Computed substitutions in a two-helix minibinder against a gluconolactonase

The target is a gluconolactonase from Acetobacteraceae, an enzyme that opens the ring of gluconolactone. Both the structures and the binding changes described here come from a computational model; none of them were measured.

Target sequence: MVAFSRSLPSRFLPPRHPLRFRFRAISAVASLALLAHAAPARASHERPWVADTEGAQVVATIDLPEARRWKQALPLKNNRIVLLCDATEQGVGSANDCLMSLSADQNSKPVASPLTLIWPDGGTEPHVNTSLSPVALAYGTDGTLWLLDGGADKAAPRLIRFDPTSGRVLQTQEIPAEGYTPQSRFTAFAVHGDMAYLADDGGIALTVLDLKRHAATRFFAGYPTARGHVPLTIDGHSVPGKDGHPLTRDLAYLALETNGQWLYELAPTGPIYRLSADLLNDPSVTPSELMEGVTQWRGTPTVSGITIDDKATLYLTDISEGRVLSFDTARHPHILLSSHELVGAGMPQWVPGEAGHSTTGAGELYIPVGSKLLRIALP

The site combines helices, strands and loops. Its arginines (among them Arg20, Arg24, Arg47, Arg298 and Arg331) give it much positive charge. Between them lie greasy surfaces around Phe21, Tyr223, Pro224 and Met291, and an acidic spot at Glu289 and Glu292.

The starting binder has 65 residues: a long helix 1, a short loop and helix 2. Its Glu13, Glu14 and Asp20 pair with target arginines, while Phe28 and Phe31 cover the greasy surface.

Starting binder: MKKTYEEKYYILEELIFLLDQLEMFIEFAIFVAENGNTDFNYDRFERKFEELYEEYLYYKKEYLE

Here is the predicted structure of the unmutated complex.
Amino acid sequence: MVAFSRSLPSRFLPPRHPLRFRFRAISAVASLALLAHAAPARASHERPWVADTEGAQVVATIDLPEARRWKQALPLKNNRIVLLCDATEQGVGSANDCLMSLSADQNSKPVASPLTLIWPDGGTEPHVNTSLSPVALAYGTDGTLWLLDGGADKAAPRLIRFDPTSGRVLQTQEIPAEGYTPQSRFTAFAVHGDMAYLADDGGIALTVLDLKRHAATRFFAGYPTARGHVPLTIDGHSVPGKDGHPLTRDLAYLALETNGQWLYELAPTGPIYRLSADLLNDPSVTPSELMEGVTQWRGTPTVSGITIDDKATLYLTDISEGRVLSFDTARHPHILLSSHELVGAGMPQWVPGEAGHSTTGAGELYIPVGSKLLRIALP
Amino acid sequence: MKKTYEEKYYILEELIFLLDQLEMFIEFAIFVAENGNTDFNYDRFERKFEELYEEYLYYKKEYLE
């Protein structure tokens, strides 16, 4: 109690409401700090996980092209799989090395080939190969995909919608300058209707892009909800940063419910934060209303991605210990699969199960792991 | 009757969640104070914080019973 009153800086005394807000907020801070020191669970943002008795199962393993760390694999209805590696995380090579189509025709061995984009001006060659820096994929409408292009050679980052069967580019949207900074490094995104939501790891923000108005807003810039709070742990080991200190990363992943209502976002070390997309999309929402709408959903270990199913179950690839994890809508934590190879996992991708009683579980996850793709049946 | 181990575990999970929310709200308030955001409605924010704190006190009482 005594330390509470002696060490408060003047920054806790806002001009308009100094005594009322400061006094109550200060009392709550002191109470919370005392509970934090007494409660061991507060130091563990990673809650105890429950192993399922009916866990997930690997139902297929597919060989992928070597010499890359594959980030995403998106299955299509025509027995093709679109593969992506993050060109900003790879060594030298062309963009064609990081955007590929994998054929799984019947029982033949998979064949991977570059997925060449066809631009509206009819060019396929230098435009695709010299100006594209693939970063992430998302499903679009009517069998299309969205590609996040990080912007090679000082070009602006872009969202590109294309037909993955033909490679035809259907839509291109540069991210407006107000949507990024020189430090920006977009790593994940989601699109629903006319709105896109982008995780900006380097810029420490959530960028929301109105695709019709060609306008962007950066939310939570520098705020705790866009920061990583602890260093990365991969395969039980700390990861060194460029300065030799343990590496931290900021807002890097997100998932949006299929209906566009709830956005989940996190740094690789969590926690997961949740907020209504309506609060982001409505310009009449005040900063206070936005912050009131944020939920610290659950703590996580170091993960390499997040995906969401049609029942709002979250799935994560835990690269700290090599697990597939889930949260249901009640935030119940489950271990669906444990395997040491999963410490090398990229982002998980959920897809619905096939129609038919023999595959009636919660669908499947596609998870690239090094030069392999795991197909995982969910219970 | 006394609460079961499972019932106390559920209440503890809610207490931890509510403490995480309260901490996040404090971090928001500190960030706003340090950056001088004049559009921030402190009265509305404090009311939401008090609602969460009252919910925390409710579950704390349930846990101790």

1. The first candidate carries one substitution, phenylalanine 28 to isoleucine, in the middle of helix 1. It is predicted to bind better than the starting design and becomes the best design so far. Phe28 touches the target's Tyr223, Pro224, Thr225, Met291 and Val294; Ile28 keeps only Tyr223, Pro224 and Met291. The smaller greasy residue probably suits this surface while letting neighbors settle: the binder's Asn37 gains a hydrogen bond to Tyr223, and Phe45 reaches Met291.

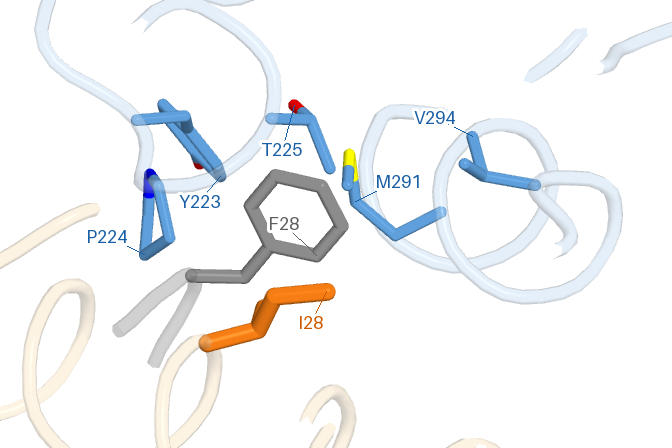
Phenylalanine 28 to isoleucine, with the old side chain in gray, the new one in orange and target residues Tyr223, Pro224, Thr225, Met291 and Val294 in blue. In every panel, a dashed line is a polar contact in that particular model; a bond that most other predictions lack is treated as absent in the text.

2. The next candidate combines phenylalanine 17 to glutamate (helix 1), aspartate 39 to tryptophan (loop) and glutamate 50 to leucine (helix 2). Together they are predicted to diminish binding, so the best design so far stays. Phe17 lies against the target's Thr295 and Arg331; Glu17 instead forms salt bridges with Arg298 and Arg331. Trp39 gains Tyr223 and Pro287, and Leu50 gains Phe21. These contacts look attractive, so they don't explain the result.

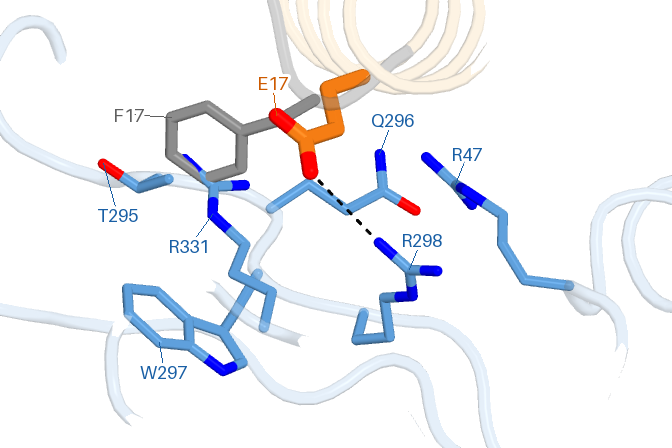
Phenylalanine 17 to glutamate, near target residues Arg47, Thr295, Gln296, Trp297, Arg298 and Arg331.

3. This candidate changes asparagine 37 to glutamate and threonine 38 to lysine in the loop, and phenylalanine 45 to leucine in helix 2. The set is computed to be favorable and is carried forward as the new best. Glu37 keeps the hydrogen bond to the target's Tyr223, Lys38 finds no steady partner, and Leu45 touches Met291 more lightly than Phe45 did. The contacts don't show which substitution helps.

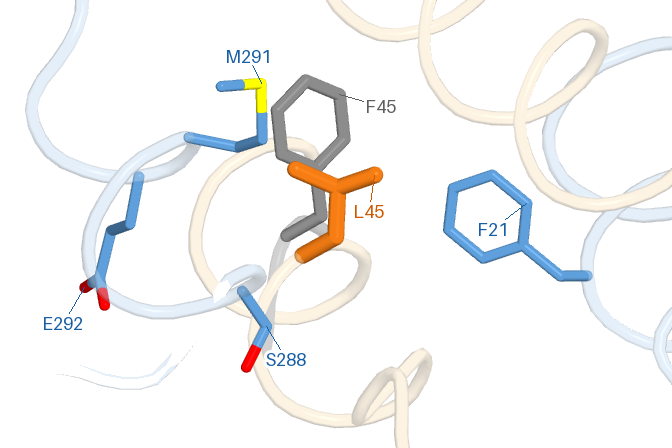
Phenylalanine 45 to leucine, near target residues Phe21, Ser288, Met291 and Glu292.

4. Here glutamate 14 becomes aspartate and phenylalanine 17 becomes methionine, both in helix 1, and arginine 44 in helix 2 becomes leucine. This candidate is predicted to bind far worse and is dropped. Glu14 loses its salt bridge with the target's Arg331, and Met17 no longer reaches Thr295. Leu44 still touches Ser288 and Glu289 but can't form Arg44's salt bridges with Glu289 and Glu292. Lost charge pairing is a likely cause, though the three effects can't be separated.

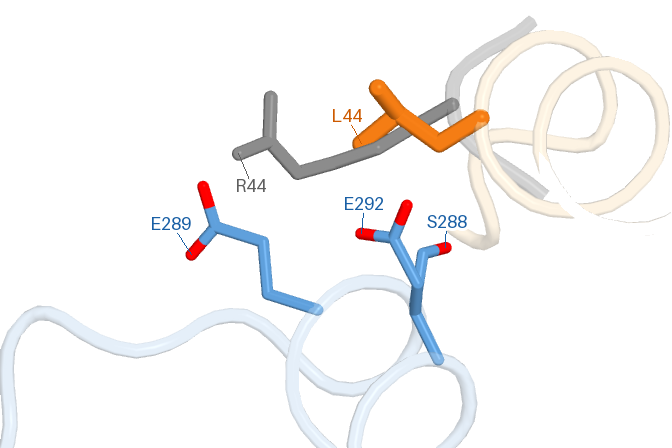
Arginine 44 to leucine, near target residues Ser288, Glu289 and Glu292.

5. The substitutions are isoleucine 26 to methionine in helix 1, with arginine 44 to serine and lysine 48 to tryptophan in helix 2. As a set they are computed to be strongly unfavorable, and the best design so far remains. Met26 gains the target's Leu32, and Trp48 gains Met291 while keeping Glu292. Ser44, however, only grazes Ser288 and Glu292. Being short and uncharged, it can't replace arginine's salt bridges, which may account for part of the loss.

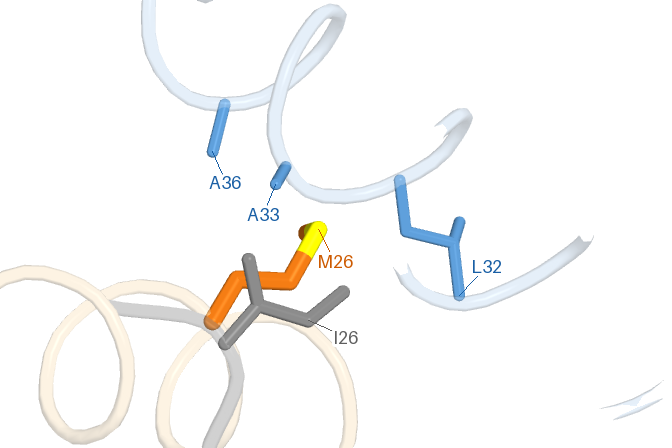
Isoleucine 26 to methionine, with the old binder laid onto the new pose, near target residues Leu32, Ala33 and Ala36.

6. This candidate takes aspartate 20 to glutamate (helix 1), phenylalanine 40 to alanine (loop) and tyrosine 53 to phenylalanine (helix 2). It is predicted to bind worse and isn't kept. Glu20 gains a salt bridge with the target's Arg47. Phe40 rests on Pro287, Ser288 and Met291, whereas Ala40 merely grazes Ser288; residue 53 has no steady contact either way. The lost greasy surface at position 40 is a plausible reason, but not an isolated one.

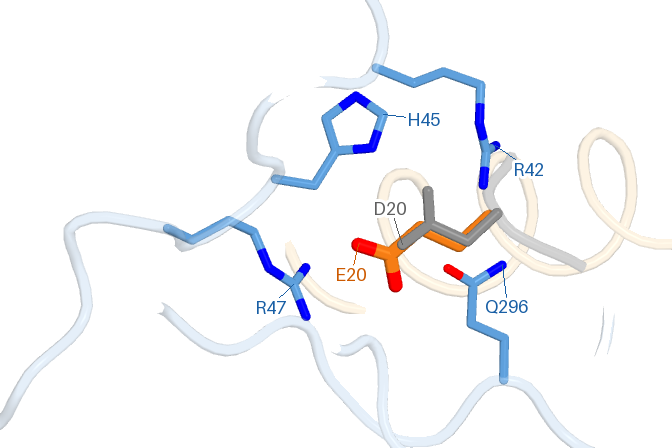
Aspartate 20 to glutamate, near target residues Arg42, His45, Arg47 and Gln296.

7. Alanine 33 to leucine, late in helix 1, is joined by aspartate 43 to glutamate and glutamate 46 to aspartate in helix 2. Predicted binding is about the same, and the best design so far stays. None of the three original residues holds a steady target contact, which fits the small effect. Asp46 gains the target's Phe21, while Glu37 loses its hydrogen bond to Tyr223.

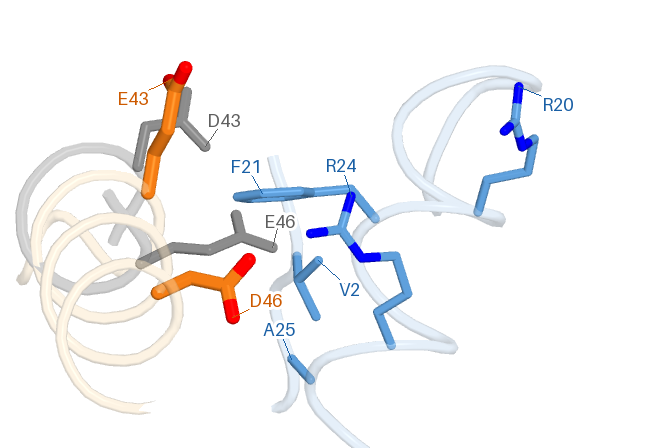
Glutamate 46 to aspartate and aspartate 43 to glutamate, near target residues Val2, Arg20, Phe21, Arg24 and Ala25.

8. Now glutamate 37 becomes glutamine in the loop, while aspartate 43 becomes leucine and glutamate 46 becomes isoleucine in helix 2. Again the model expects essentially unchanged binding, and nothing is carried forward. Gln37 preserves the hydrogen bond to the target's Tyr223, so a charge seems unnecessary there. Positions 43 and 46 lack steady contacts before and after.

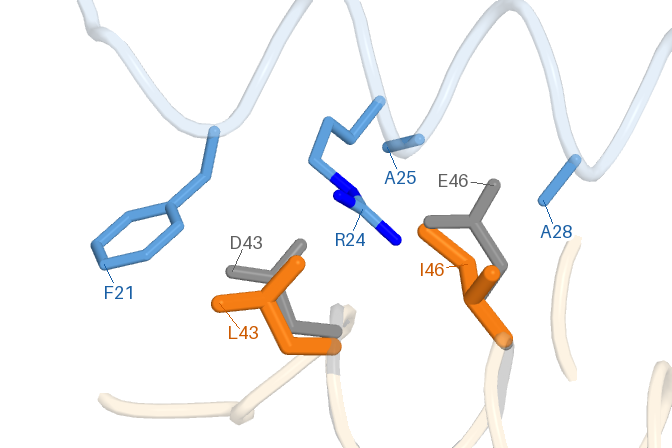
Glutamate 46 to isoleucine and aspartate 43 to leucine, with the old binder laid onto the new pose, near target residues Phe21, Arg24, Ala25 and Ala28.

9. This candidate has a single substitution, arginine 44 to valine, in helix 2. It is predicted to diminish binding, so arginine stays. Val44 still touches the target's Ser288 and Glu292, but the salt bridges with Glu289 and Glu292 are gone. An uncharged side chain probably can't make up for that pairing.

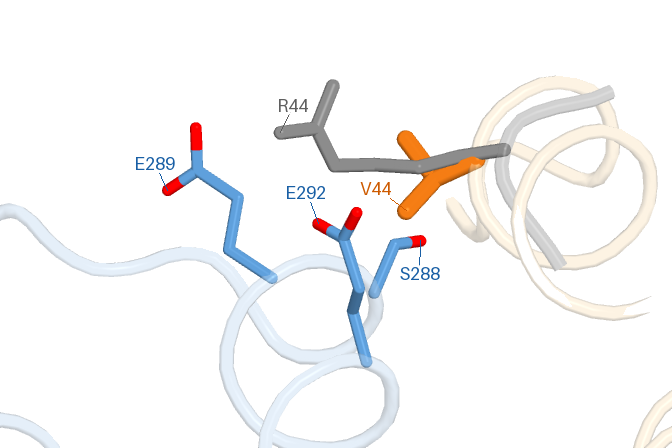
Arginine 44 to valine, near target residues Ser288, Glu289 and Glu292.

10. Three helix 1 substitutions come together: tyrosine 5 to glutamate, isoleucine 16 to glutamate and glutamine 21 to asparagine. They are predicted to boost binding, giving a new best design. Ile16 only grazes the target's Arg47, whereas Glu16 forms salt bridges with Arg42 and Arg47. Asn21 keeps its side chain's hydrogen bond to the backbone of Gln296, and Glu5 lightly meets Phe4 and Ser5. Added negative charge beside arginines likely helps; Asp20 and Glu23 also gain salt bridges with Arg11.

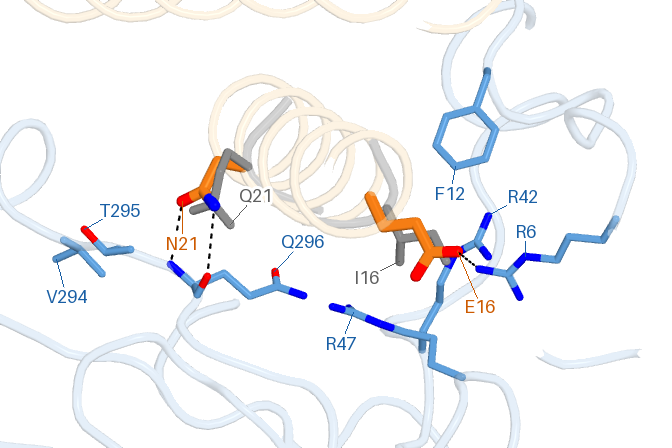
Isoleucine 16 to glutamate and glutamine 21 to asparagine, near target residues Arg6, Phe12, Arg42, Arg47, Val294, Thr295 and Gln296.

11. This candidate changes phenylalanine 17 to isoleucine in helix 1, and glutamate 46 to histidine and tyrosine 53 to tryptophan in helix 2. It is predicted to bind worse and is set aside. Ile17 loses the target's Thr295 but keeps Arg331. In the new best pose, Glu46 has a salt bridge with Arg22 and a side-chain hydrogen bond to the backbone of Phe23; His46 has no steady contact. Trp53 gives up Pro14, Pro18 and a hydrogen bond to the backbone of Pro15. Those losses fit the outcome, but their shares are unknown.

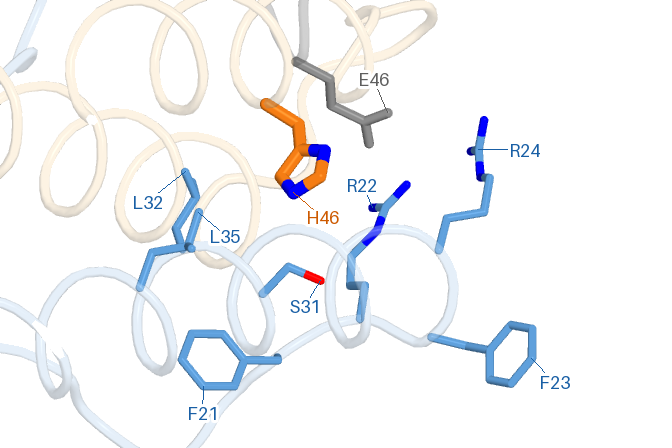
Glutamate 46 to histidine, near target residues Phe21, Arg22, Phe23, Arg24, Ser31, Leu32 and Leu35.

12. Glutamate 5 to arginine, phenylalanine 25 to arginine and isoleucine 28 to asparagine all fall in helix 1. The combination is computed to be highly unfavorable and is rejected. Arg25 hydrogen-bonds to the backbone of the target's Glu292 and Val294 but loses Phe23. Asn28 keeps Met291 and loses Tyr223 and Pro224. Polar side chains are probably a poor match for these greasy surfaces, while Arg5 loses its light contacts.

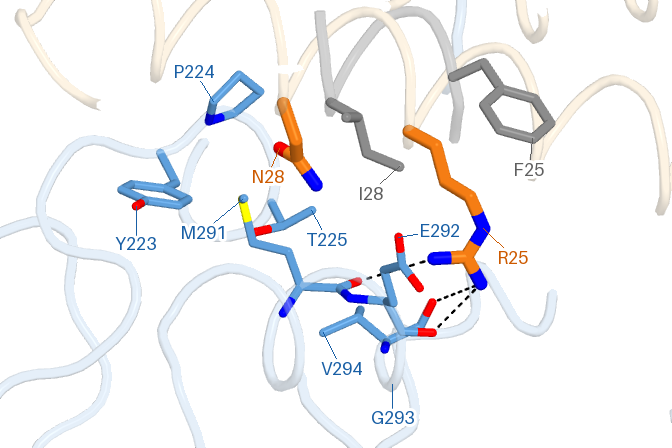
Phenylalanine 25 to arginine and isoleucine 28 to asparagine, with the old binder laid onto the new pose, near target residues Tyr223, Pro224, Thr225, Met291, Glu292, Gly293 and Val294.

13. Valine 32 to tyrosine in helix 1 is combined with tyrosine 42 to glutamate and phenylalanine 49 to tryptophan in helix 2. Predicted binding falls sharply, and the best design so far holds. Tyr32 adds a hydrogen bond to the target's Tyr223 and reaches Met291. In helix 2, Glu42 loses Phe23 and Arg24, and Trp49 loses Phe21 and Phe23. The lost aromatic contacts may outweigh the gain at position 32.

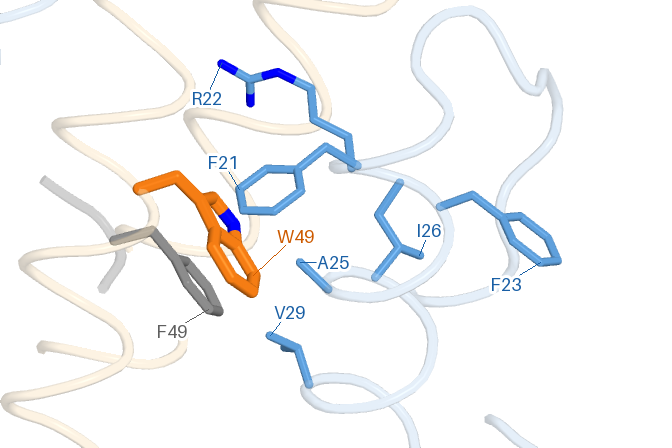
Phenylalanine 49 to tryptophan, near target residues Phe21, Arg22, Phe23, Ala25, Ile26 and Val29.

14. This candidate has only valine 32 to tryptophan, in helix 1. It is predicted to bind far worse, and valine stays. Trp32 hydrogen-bonds to the target's Tyr223 and touches Met291, yet the whole binder adopts a different pose. The much larger side chain probably doesn't fit the original arrangement.

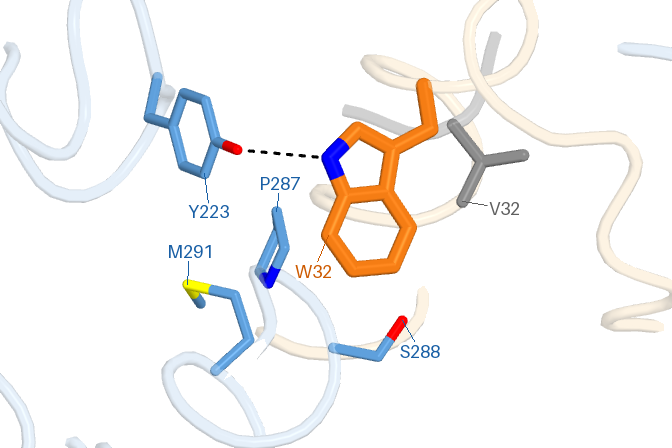
Valine 32 to tryptophan, with the old binder laid onto the new pose, near target residues Tyr223, Pro287, Ser288 and Met291.

The best design overall is therefore candidate 10, which also carries the substitutions from candidates 1 and 3. It is predicted to bind far better than the starting design.

Final binder: MKKTEEEKYYILEELEFLLDNLEMFIEIAIFVAENGEKDFNYDRLERKFEELYEEYLYYKKEYLE

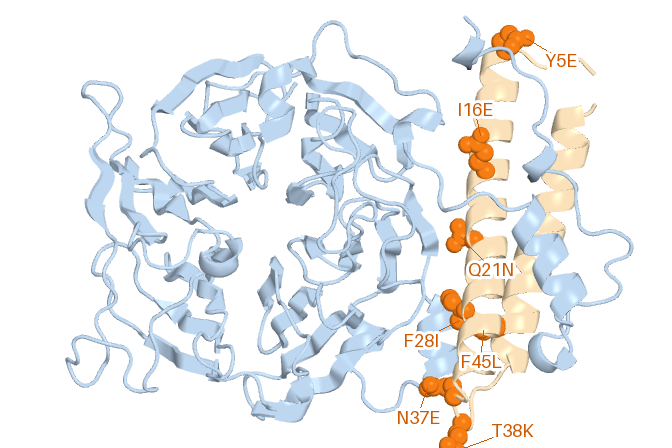
The whole final complex, with the target in pale blue, the binder in pale orange and the side chains that differ from the start as orange spheres.

What does this target want from a binder? The predictions favor acidic residues in helix 1 facing the arginines: Glu13, Glu14, Glu16, Asp20 and Glu23 all form salt bridges there, although the gain at position 16 came within a set. In helix 2, they favor arginine at 44, beside Glu292: valine alone is worse, and leucine and serine appear only in losing sets.

For the greasy surface around Tyr223, Pro224 and Met291, a medium-sized residue suits position 28, where isoleucine alone beats phenylalanine. Position 32 favors valine over tryptophan; tyrosine also fails, but in a mixed set. Phe17, Phe25, Phe40, Tyr42, Phe49 and Tyr53 look worth keeping, with less certainty, since their replacements were never tested alone.

Position 43 tolerates change, and glutamate or glutamine serves at 37. Position 46 seemed equally free until the pose gave Glu46 partners, so its role depends on the pose. Above all, the predictions favor keeping charge pairs, keeping polar groups off greasy surfaces and not forcing in bulk, and they show that a new contact doesn't guarantee a predicted gain.